Side-chain requirements of a minibinder against 4-carboxymuconolactone decarboxylase

The target is a 4-carboxymuconolactone decarboxylase from Gammaproteobacteria, possibly a single domain of the full protein. The site considered here is largely helical and mixes nonpolar side chains with serine, glutamine and arginine. All structures and binding outcomes described below come from computation, and none is an experimental observation.

Target sequence: MQAWINEHGWGSTWQRDGLPRSTRSLVTIAMLVALKAPKELQGHIRGALNNGCTVSEIQEVLLHSSVYCGAPAAQEGFRAAQEVIDEWLKTR

Starting binder sequence: HESEEEGKRNFAEIRLEFQIMILESIFAGKATDDDVEVMFEFLEDEEATKALVSYARKNYTEEDLQEFANNASPLGKEIIEEFIEIYRQ

Computed backbone of the complex, before any changes:
């Protein structure tokens, strides 16, 4: 369950200062592309934007992930990101 | 907000770079059938296809493309031949 994971599993590493939150968000996006989890990916793209990542940084991560995750996974990632980024830009 | 405007400008460029990577992987005979299927879907987008064809005209001759098709897998040949038809227009 996504709410259970967000509530119980992920919060503890997010508090550590060994890696900035924005960097952790970019790493999370790359992993979710690899896992082919587009609904979770959308939530974490929103989180990345809220943590100060730029749209350009998120897009670079998606492009880079295509090298290791394959074109289908990356294309799903670009589609998921397009929707979230479009929403984000409308609310700015 | 300036990063948002820069992000918009870069989105088209990054998307095109992704599409070029797929195209060149197909030309090199390194693309999987699943990668080729993504290219078939991509060629349904007229604006993206125009940008990709413009790139190909700057970097490859029609003879180059025909050689890539001749050396490709069956599915790779099919997509390259479709691309050549668009390239000629």
């Amino acid at each position: 369950m996504q709410a259970w994971i967000n509530e119980h599993g992920w919060g503890s590493t997010w508090q550590r200062d060994g890696l900035p939150r924005s960097t952790r968000s970019l790493v999370t996006i790359a992993m979710l592309v690899a896992l082919k989890a587009p609904k979770e990916l959308q939530g974490h793209i929103r989180g990345a934007l809220n943590n100060g990542c730029t749209v350009s940084e998120i897009q670079e991560v998606l492009l880079h992930s295509s090298v290791y995750c394959g074109a289908p996974a990356a294309q799903e990632g670009f589609r998921a990101a397009q929707e979230v980024i479009d929403e984000w830009l409308k609310t700015r | 907000h300036e990063s948002e405007e820069e992000g918009k400008r870069n989105f088209a460029e990054i998307r095109l770079e992704f599409q070029i990577m797929i195209l060149e992987s197909i030309f090199a005979g390194k693309a999987t059938d699943d990668d080729v299927e993504v290219m078939f879907e991509f060629l349904e987008d007229e604006e993206a296809t125009k940008a990709l064809v413009s790139y190909a005209r700057k970097n490859y001759t029609e003879e180059d493309l025909q050689e890539f098709a001749n050396n490709a897998s069956p599915l790779g040949k099919e997509i390259i031949e479709e691309f050549i038809e668009i390239y000629r227009q």

The binder has 89 residues, and its starting form cannot be placed on the target with confidence. Each candidate adds a mutation to the reference, the best design at that point, and replaces it only by ranking higher.

1. Ile14Thr, in the binder's first helix, leaves the ranking essentially unchanged. Neither version has a reliable binding geometry, so the smaller, more polar side chain cannot be interpreted through contacts. The starting design remains the reference.

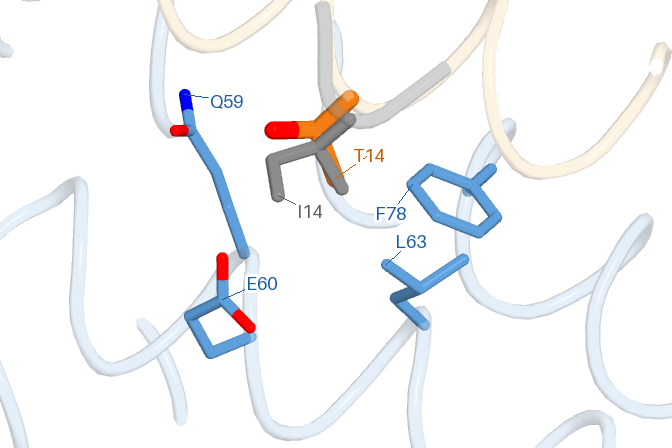
Ile14Thr, with the old side chain in gray, the new one in orange, and target Gln59, Glu60, Leu63 and Phe78 in blue. Each close-up shows one of several predicted models, with close polar atoms joined by dashes; a bond that most other predictions lack is treated as absent in the text.

2. Glu4Asp, near the beginning of the same helix, ranks about level with the reference. The mutation keeps the negative charge and shortens the side chain by a methylene group. The binder's placement stays uncertain, and Glu4 is retained.

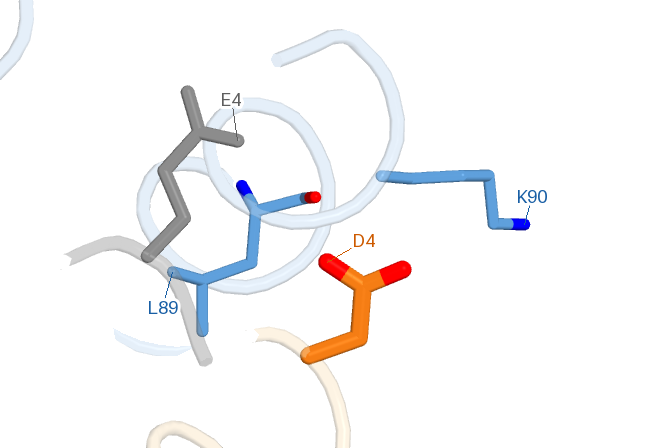
Glu4Asp near target Leu89 and Lys90, with the old binder superimposed on the new pose.

3. Ile22Val, further along the first helix, gives a predicted gain. The complex now has a credible arrangement, in which binder Val22 rests against target Ala71. Valine keeps the branched, nonpolar character of isoleucine with one carbon fewer, which may let the helix settle closer to the target. This candidate becomes the reference.

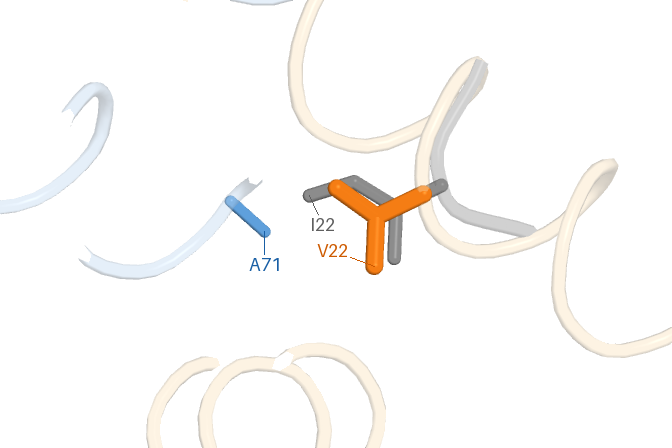
Ile22Val beside target Ala71.

4. Ile14Thr, now in the Val22 background, scores above the reference. Like isoleucine, threonine lies against target Gln59, Leu63 and Phe78, but it also forms a hydrogen bond to Gln59. Packing recedes between binder Met21 and target Val67, and between binder Val22 and target Ala71. The contrast with candidate 1 suggests that threonine helps only once the binder is seated. Ile14Thr + Ile22Val is carried forward.

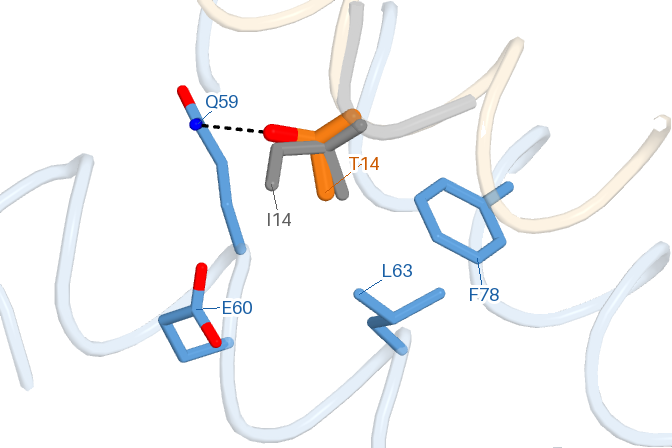
Ile14Thr among target Gln59, Glu60, Leu63 and Phe78.

5. Phe18Ile, in the first helix, is predicted to destabilize the complex severely. The reference's ring spans target Ser66, Ala71, Ala74, Gln75 and Phe78, whereas the isoleucine candidate has no dependable placement. A shorter, branched side chain probably cannot cover this surface, even though it is hydrophobic. Phe18 stays.

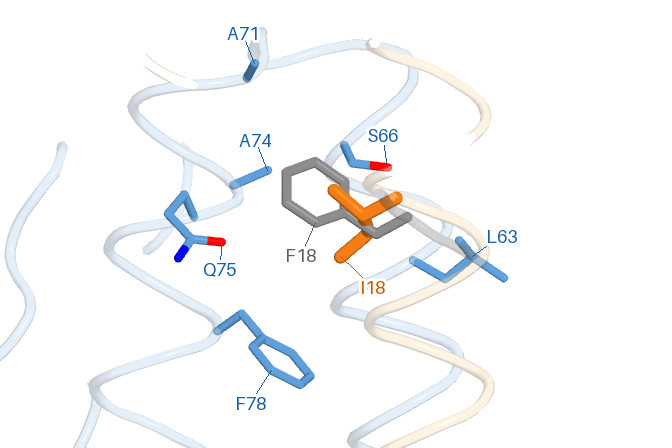
Phe18Ile with target Leu63, Ser66, Ala71, Ala74, Gln75 and Phe78.

6. Asn10Gln, also in the first helix, is predicted to be tolerated, with no clear change in rank. Both amides only graze target Gln59, so the extra length appears to find no useful partner. The reference keeps Asn10.

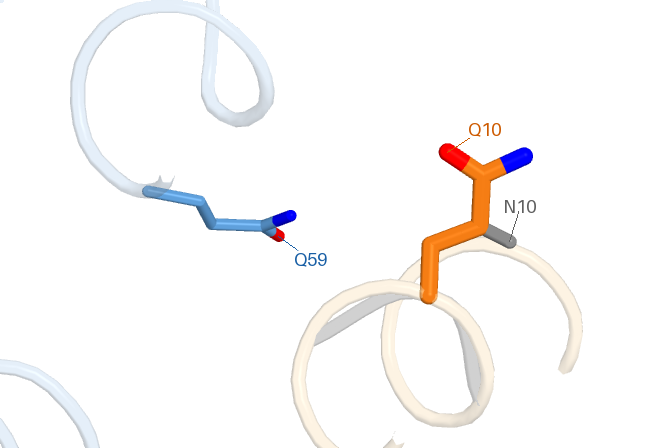
Asn10Gln next to target Gln59.

7. Asp34Trp, in the binder's second helix, brings a large predicted loss. Either residue makes only marginal contact with target Pro72, but neighbouring binder Asp35 loses its hydrogen bond to the backbone of target Ala71. The bulky indole may disturb the local fit, although the contacts do not fully explain so large an effect. Asp34 is retained.

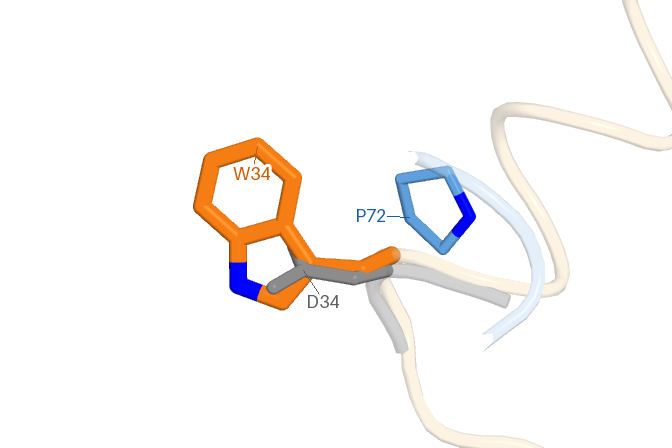
Asp34Trp beside target Pro72.

8. With Phe11Asp, in the first helix, the candidate ranks far lower than the reference. Binder Phe11 contacts target Gln59, Phe78, Ala81, Gln82 and Ile85, and with aspartate the binding geometry becomes uncertain. A likely cause is the cost of stripping water from a carboxylate on a partly nonpolar patch that offers no countercharge. The mutation is discarded.

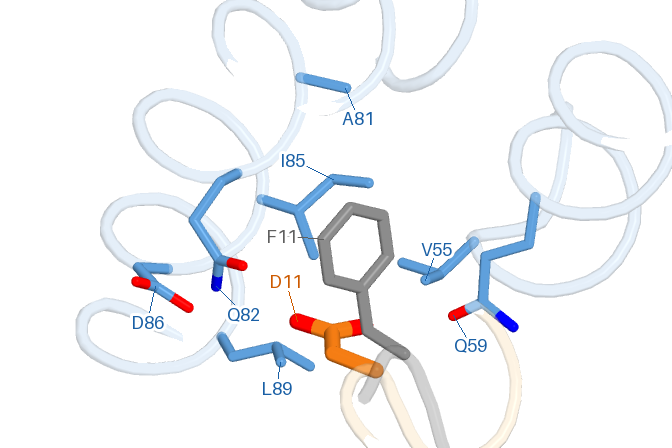
Phe11Asp superimposed on the earlier design's pose, near target Gln59, Ala81, Gln82 and Ile85.

9. Phe18Tyr scores below the reference. Tyrosine preserves the packing against target Ser66, Ala74 and Phe78, while packing against target Ala71 and Gln75 gives way to hydrogen bonds with their backbones and the Gln75 side chain. Binder Met21 and Val22 also regain their contacts with target Val67 and Ala71, respectively. These additions do not explain the loss; perhaps burying the hydroxyl costs more than its bonds return. Phe18 is kept.

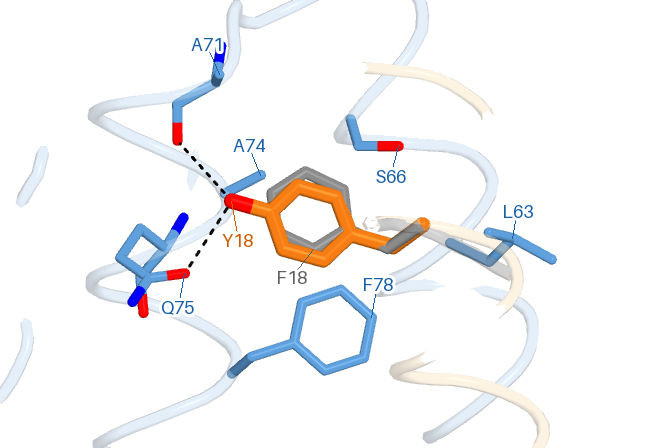
Phe18Tyr among target Ser66, Ala71, Ala74, Gln75 and Phe78.

10. Val22Pro is predicted to be highly damaging. Binder Val22 only brushes target Ala71 in the reference, yet proline leaves the complex without a reliable arrangement. Because proline lacks the amide hydrogen needed for helical hydrogen bonding, distortion of the first helix is a likelier cause than the lost contact. Val22 remains.

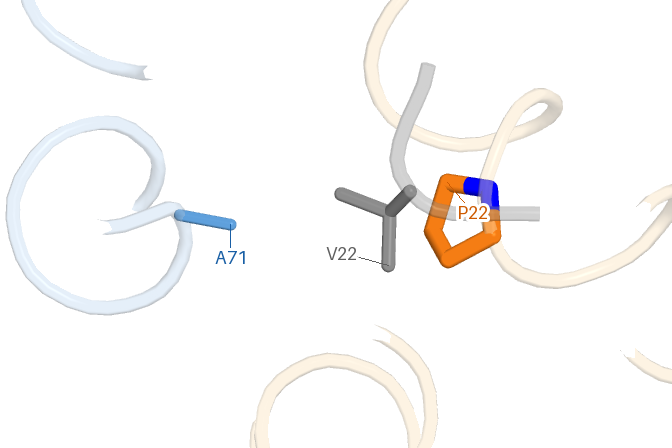
Val22Pro near target Ala71.

11. Gly7Trp, early in the first helix, ranks lower than the reference. Glycine scarcely reaches target Gln59 and Leu89, whereas tryptophan lies against target Val55 and Ile85. Meanwhile, binder Glu4 loses its contact with target Lys90. The indole finds nonpolar surface but may be too large to fit without shifting this end of the helix, and it is not adopted.

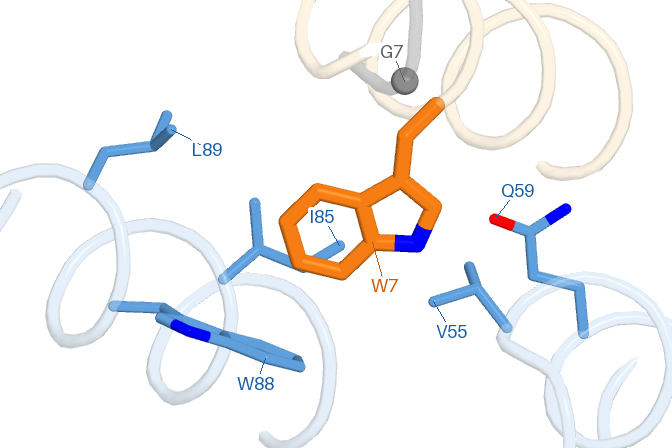
Gly7Trp with target Val55, Gln59, Ile85, Trp88 and Leu89.

12. Val38Gln, in the second helix, produces a large predicted loss. Binder Val38 nestles against target Ala71, Pro72 and Gln75, and the glutamine candidate cannot be positioned with confidence. A longer, flexible amide is probably a poor match for the compact hydrocarbon surface of alanine and proline. Val38 is retained.

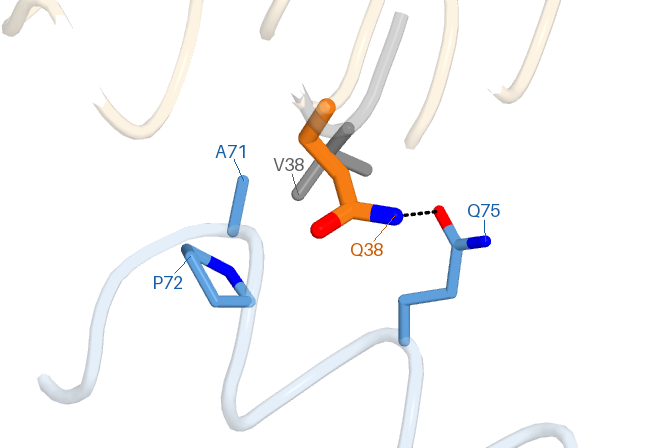
Val38Gln facing target Ala71, Pro72 and Gln75.

13. Asp35Asn, one turn earlier in that helix, is predicted to destabilize the complex. Asparagine still touches target Ala71 but lacks the hydrogen bond that aspartate makes to its backbone. Closer contact between binder Asp34 and target Pro72 does not compensate. Since the two side chains are similar in size, the carboxylate probably matters as the stronger hydrogen-bond acceptor. Asp35 stays.

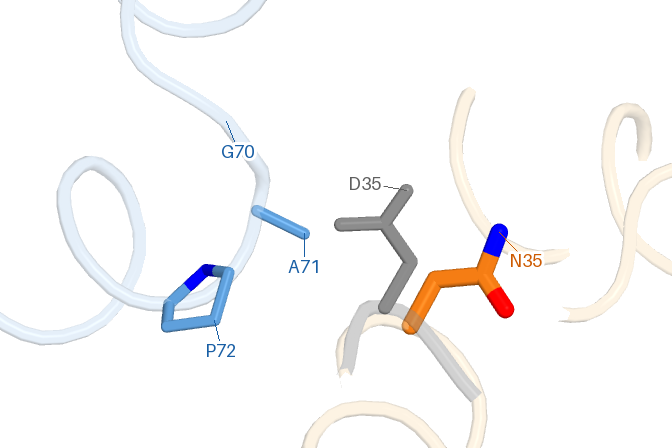
Asp35Asn beside target Gly70, Ala71 and Pro72.

14. Phe18Thr scores far below the reference. The ring's contacts with target Ser66, Ala71, Ala74, Gln75 and Phe78 give way to an uncertain placement, as they do with isoleucine. That polar and nonpolar branched residues both fare worse than tyrosine points to a need for a broad aromatic face. The reference is unchanged.

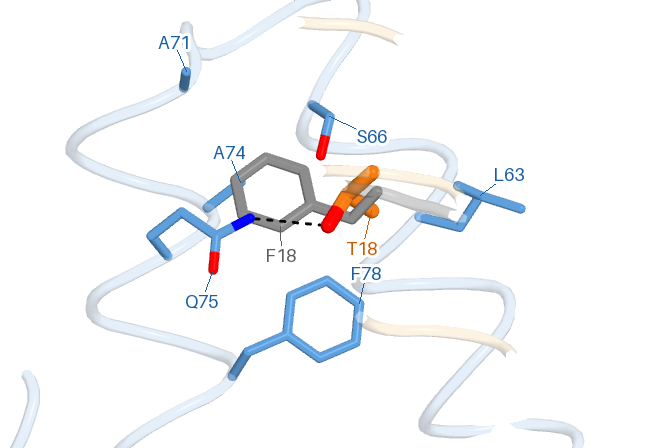
Phe18Thr with target Ser66, Ala71, Ala74, Gln75 and Phe78.

15. Val38Tyr is predicted to be strongly damaging. Valine's fit against target Ala71, Pro72 and Gln75 is replaced by no trustworthy binding geometry. Tyrosine and glutamine are both larger and more polar than valine, so crowding, polarity or both could be responsible. Val38 is again kept.

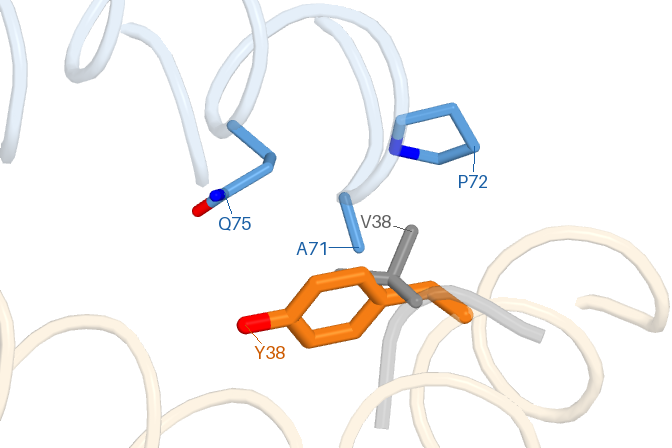
Val38Tyr near target Ala71, Pro72 and Gln75.

16. Phe11Val ranks higher than the reference. Valine gives up the ring's contacts with target Phe78, Ala81, Gln82 and Ile85, but stays against target Gln59 and bonds to it through the binder backbone. Binder Glu2 and Asn10 now meet target Val55 and Ser56, respectively, while binder Glu4 leaves target Lys90 and binder Thr14 loses its hydrogen bond to target Gln59. A smaller residue may let the helix reseat without the charge penalty of aspartate. Val11 joins the reference.

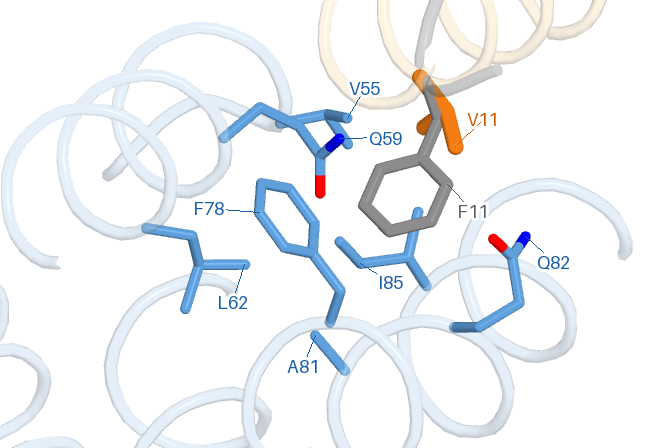
Phe11Val among target Val55, Gln59, Phe78, Ala81, Gln82 and Ile85.

17. Glu41Pro, in the second helix, ranks far lower. Binder Glu41 contacts target Gln75, forms a hydrogen bond to it and makes a salt bridge with target Arg79; with proline, the binder's position is unresolved. The mutation removes the carboxylate and probably strains the helix, and this candidate cannot separate the two effects. Glu41 is retained.

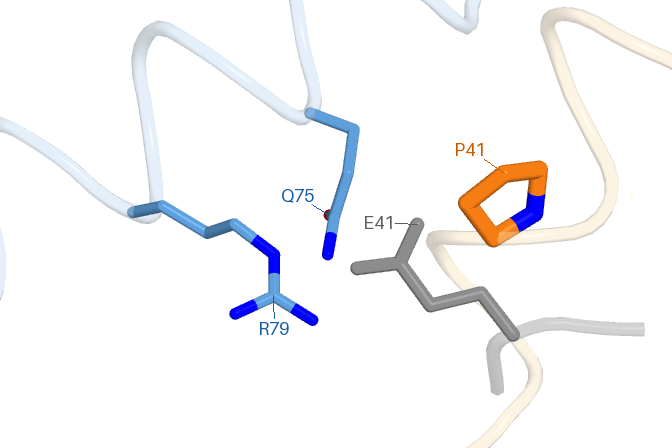
Glu41Pro superimposed on the earlier design's pose, with target Gln75 and Arg79.

18. Gly7Val is predicted to be advantageous. Glycine lies at the very edge of contact with target Val55 and Leu89, whereas valine engages both. Binder Glu2 exchanges packing against target Val55 for a hydrogen bond to target Ser56, and binder Glu41 loses its packing against target Gln75 but keeps the hydrogen bond. Valine plausibly fills a gap too small for tryptophan, although tryptophan is tested only alongside Phe11. Val7 is carried forward.

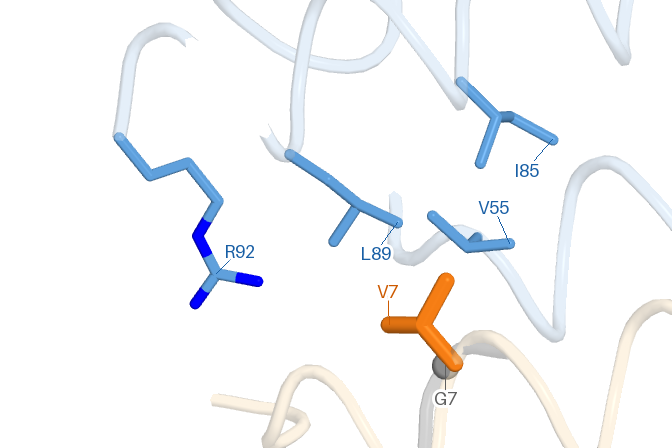
Gly7Val with target Val55, Ile85, Leu89 and Arg92.

The best design overall is Gly7Val + Phe11Val + Ile14Thr + Ile22Val. It ranks far higher than the start, and its interface is predicted with confidence.

Final binder sequence: HESEEEVKRNVAETRLEFQIMVLESIFAGKATDDDVEVMFEFLEDEEATKALVSYARKNYTEEDLQEFANNASPLGKEIIEEFIEIYRQ

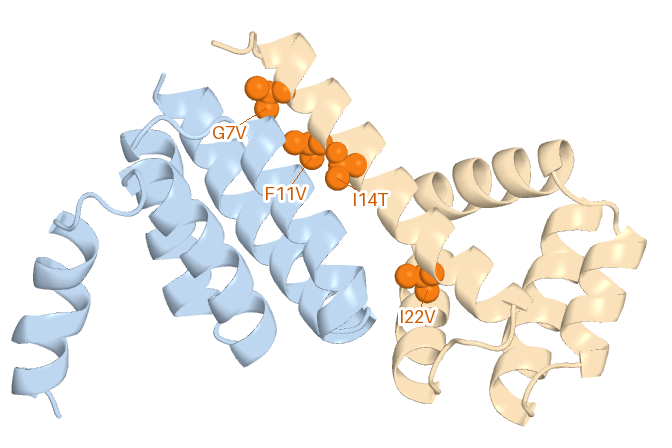
The final complex, with the target in pale blue, the binder in pale orange and the side chains that differ from the start as orange spheres.

The predictions favor a binder that presents two helices to this site. On the first, Phe18 covers target Ser66, Ala71, Ala74, Gln75 and Phe78, and an unsubstituted ring is preferred to every alternative tried. Elsewhere on that helix, compact branched residues are favored: Val7 against target Val55 and Leu89, Val11 against target Gln59 and, in the final model, Ile85, and Thr14 against target Gln59, Leu63 and Phe78. Valine is also preferred at binder position 22, despite little direct contact.

On the second helix, the predictions favor a small nonpolar residue at position 38 flanked by carboxylates, with Asp35 bonding to the backbone of target Ala71 and Glu41 pairing with target Gln75 and Arg79. The case for Glu41 is less secure, since only proline is compared with it. Binder Glu2 and Arg15 add modelled hydrogen bonds, including those to target Ser56 and Gln82 respectively, but no mutation tests their value.

In the binder, the predictions argue against proline at helical positions 22 and 41, negative charge at 11, loss of the ring at 18 or of the charge at 35, tryptophan at 7 or 34, and larger polar residues at 38. They appear to reward side chains of suitable size and polarity more consistently than they reward additional contacts.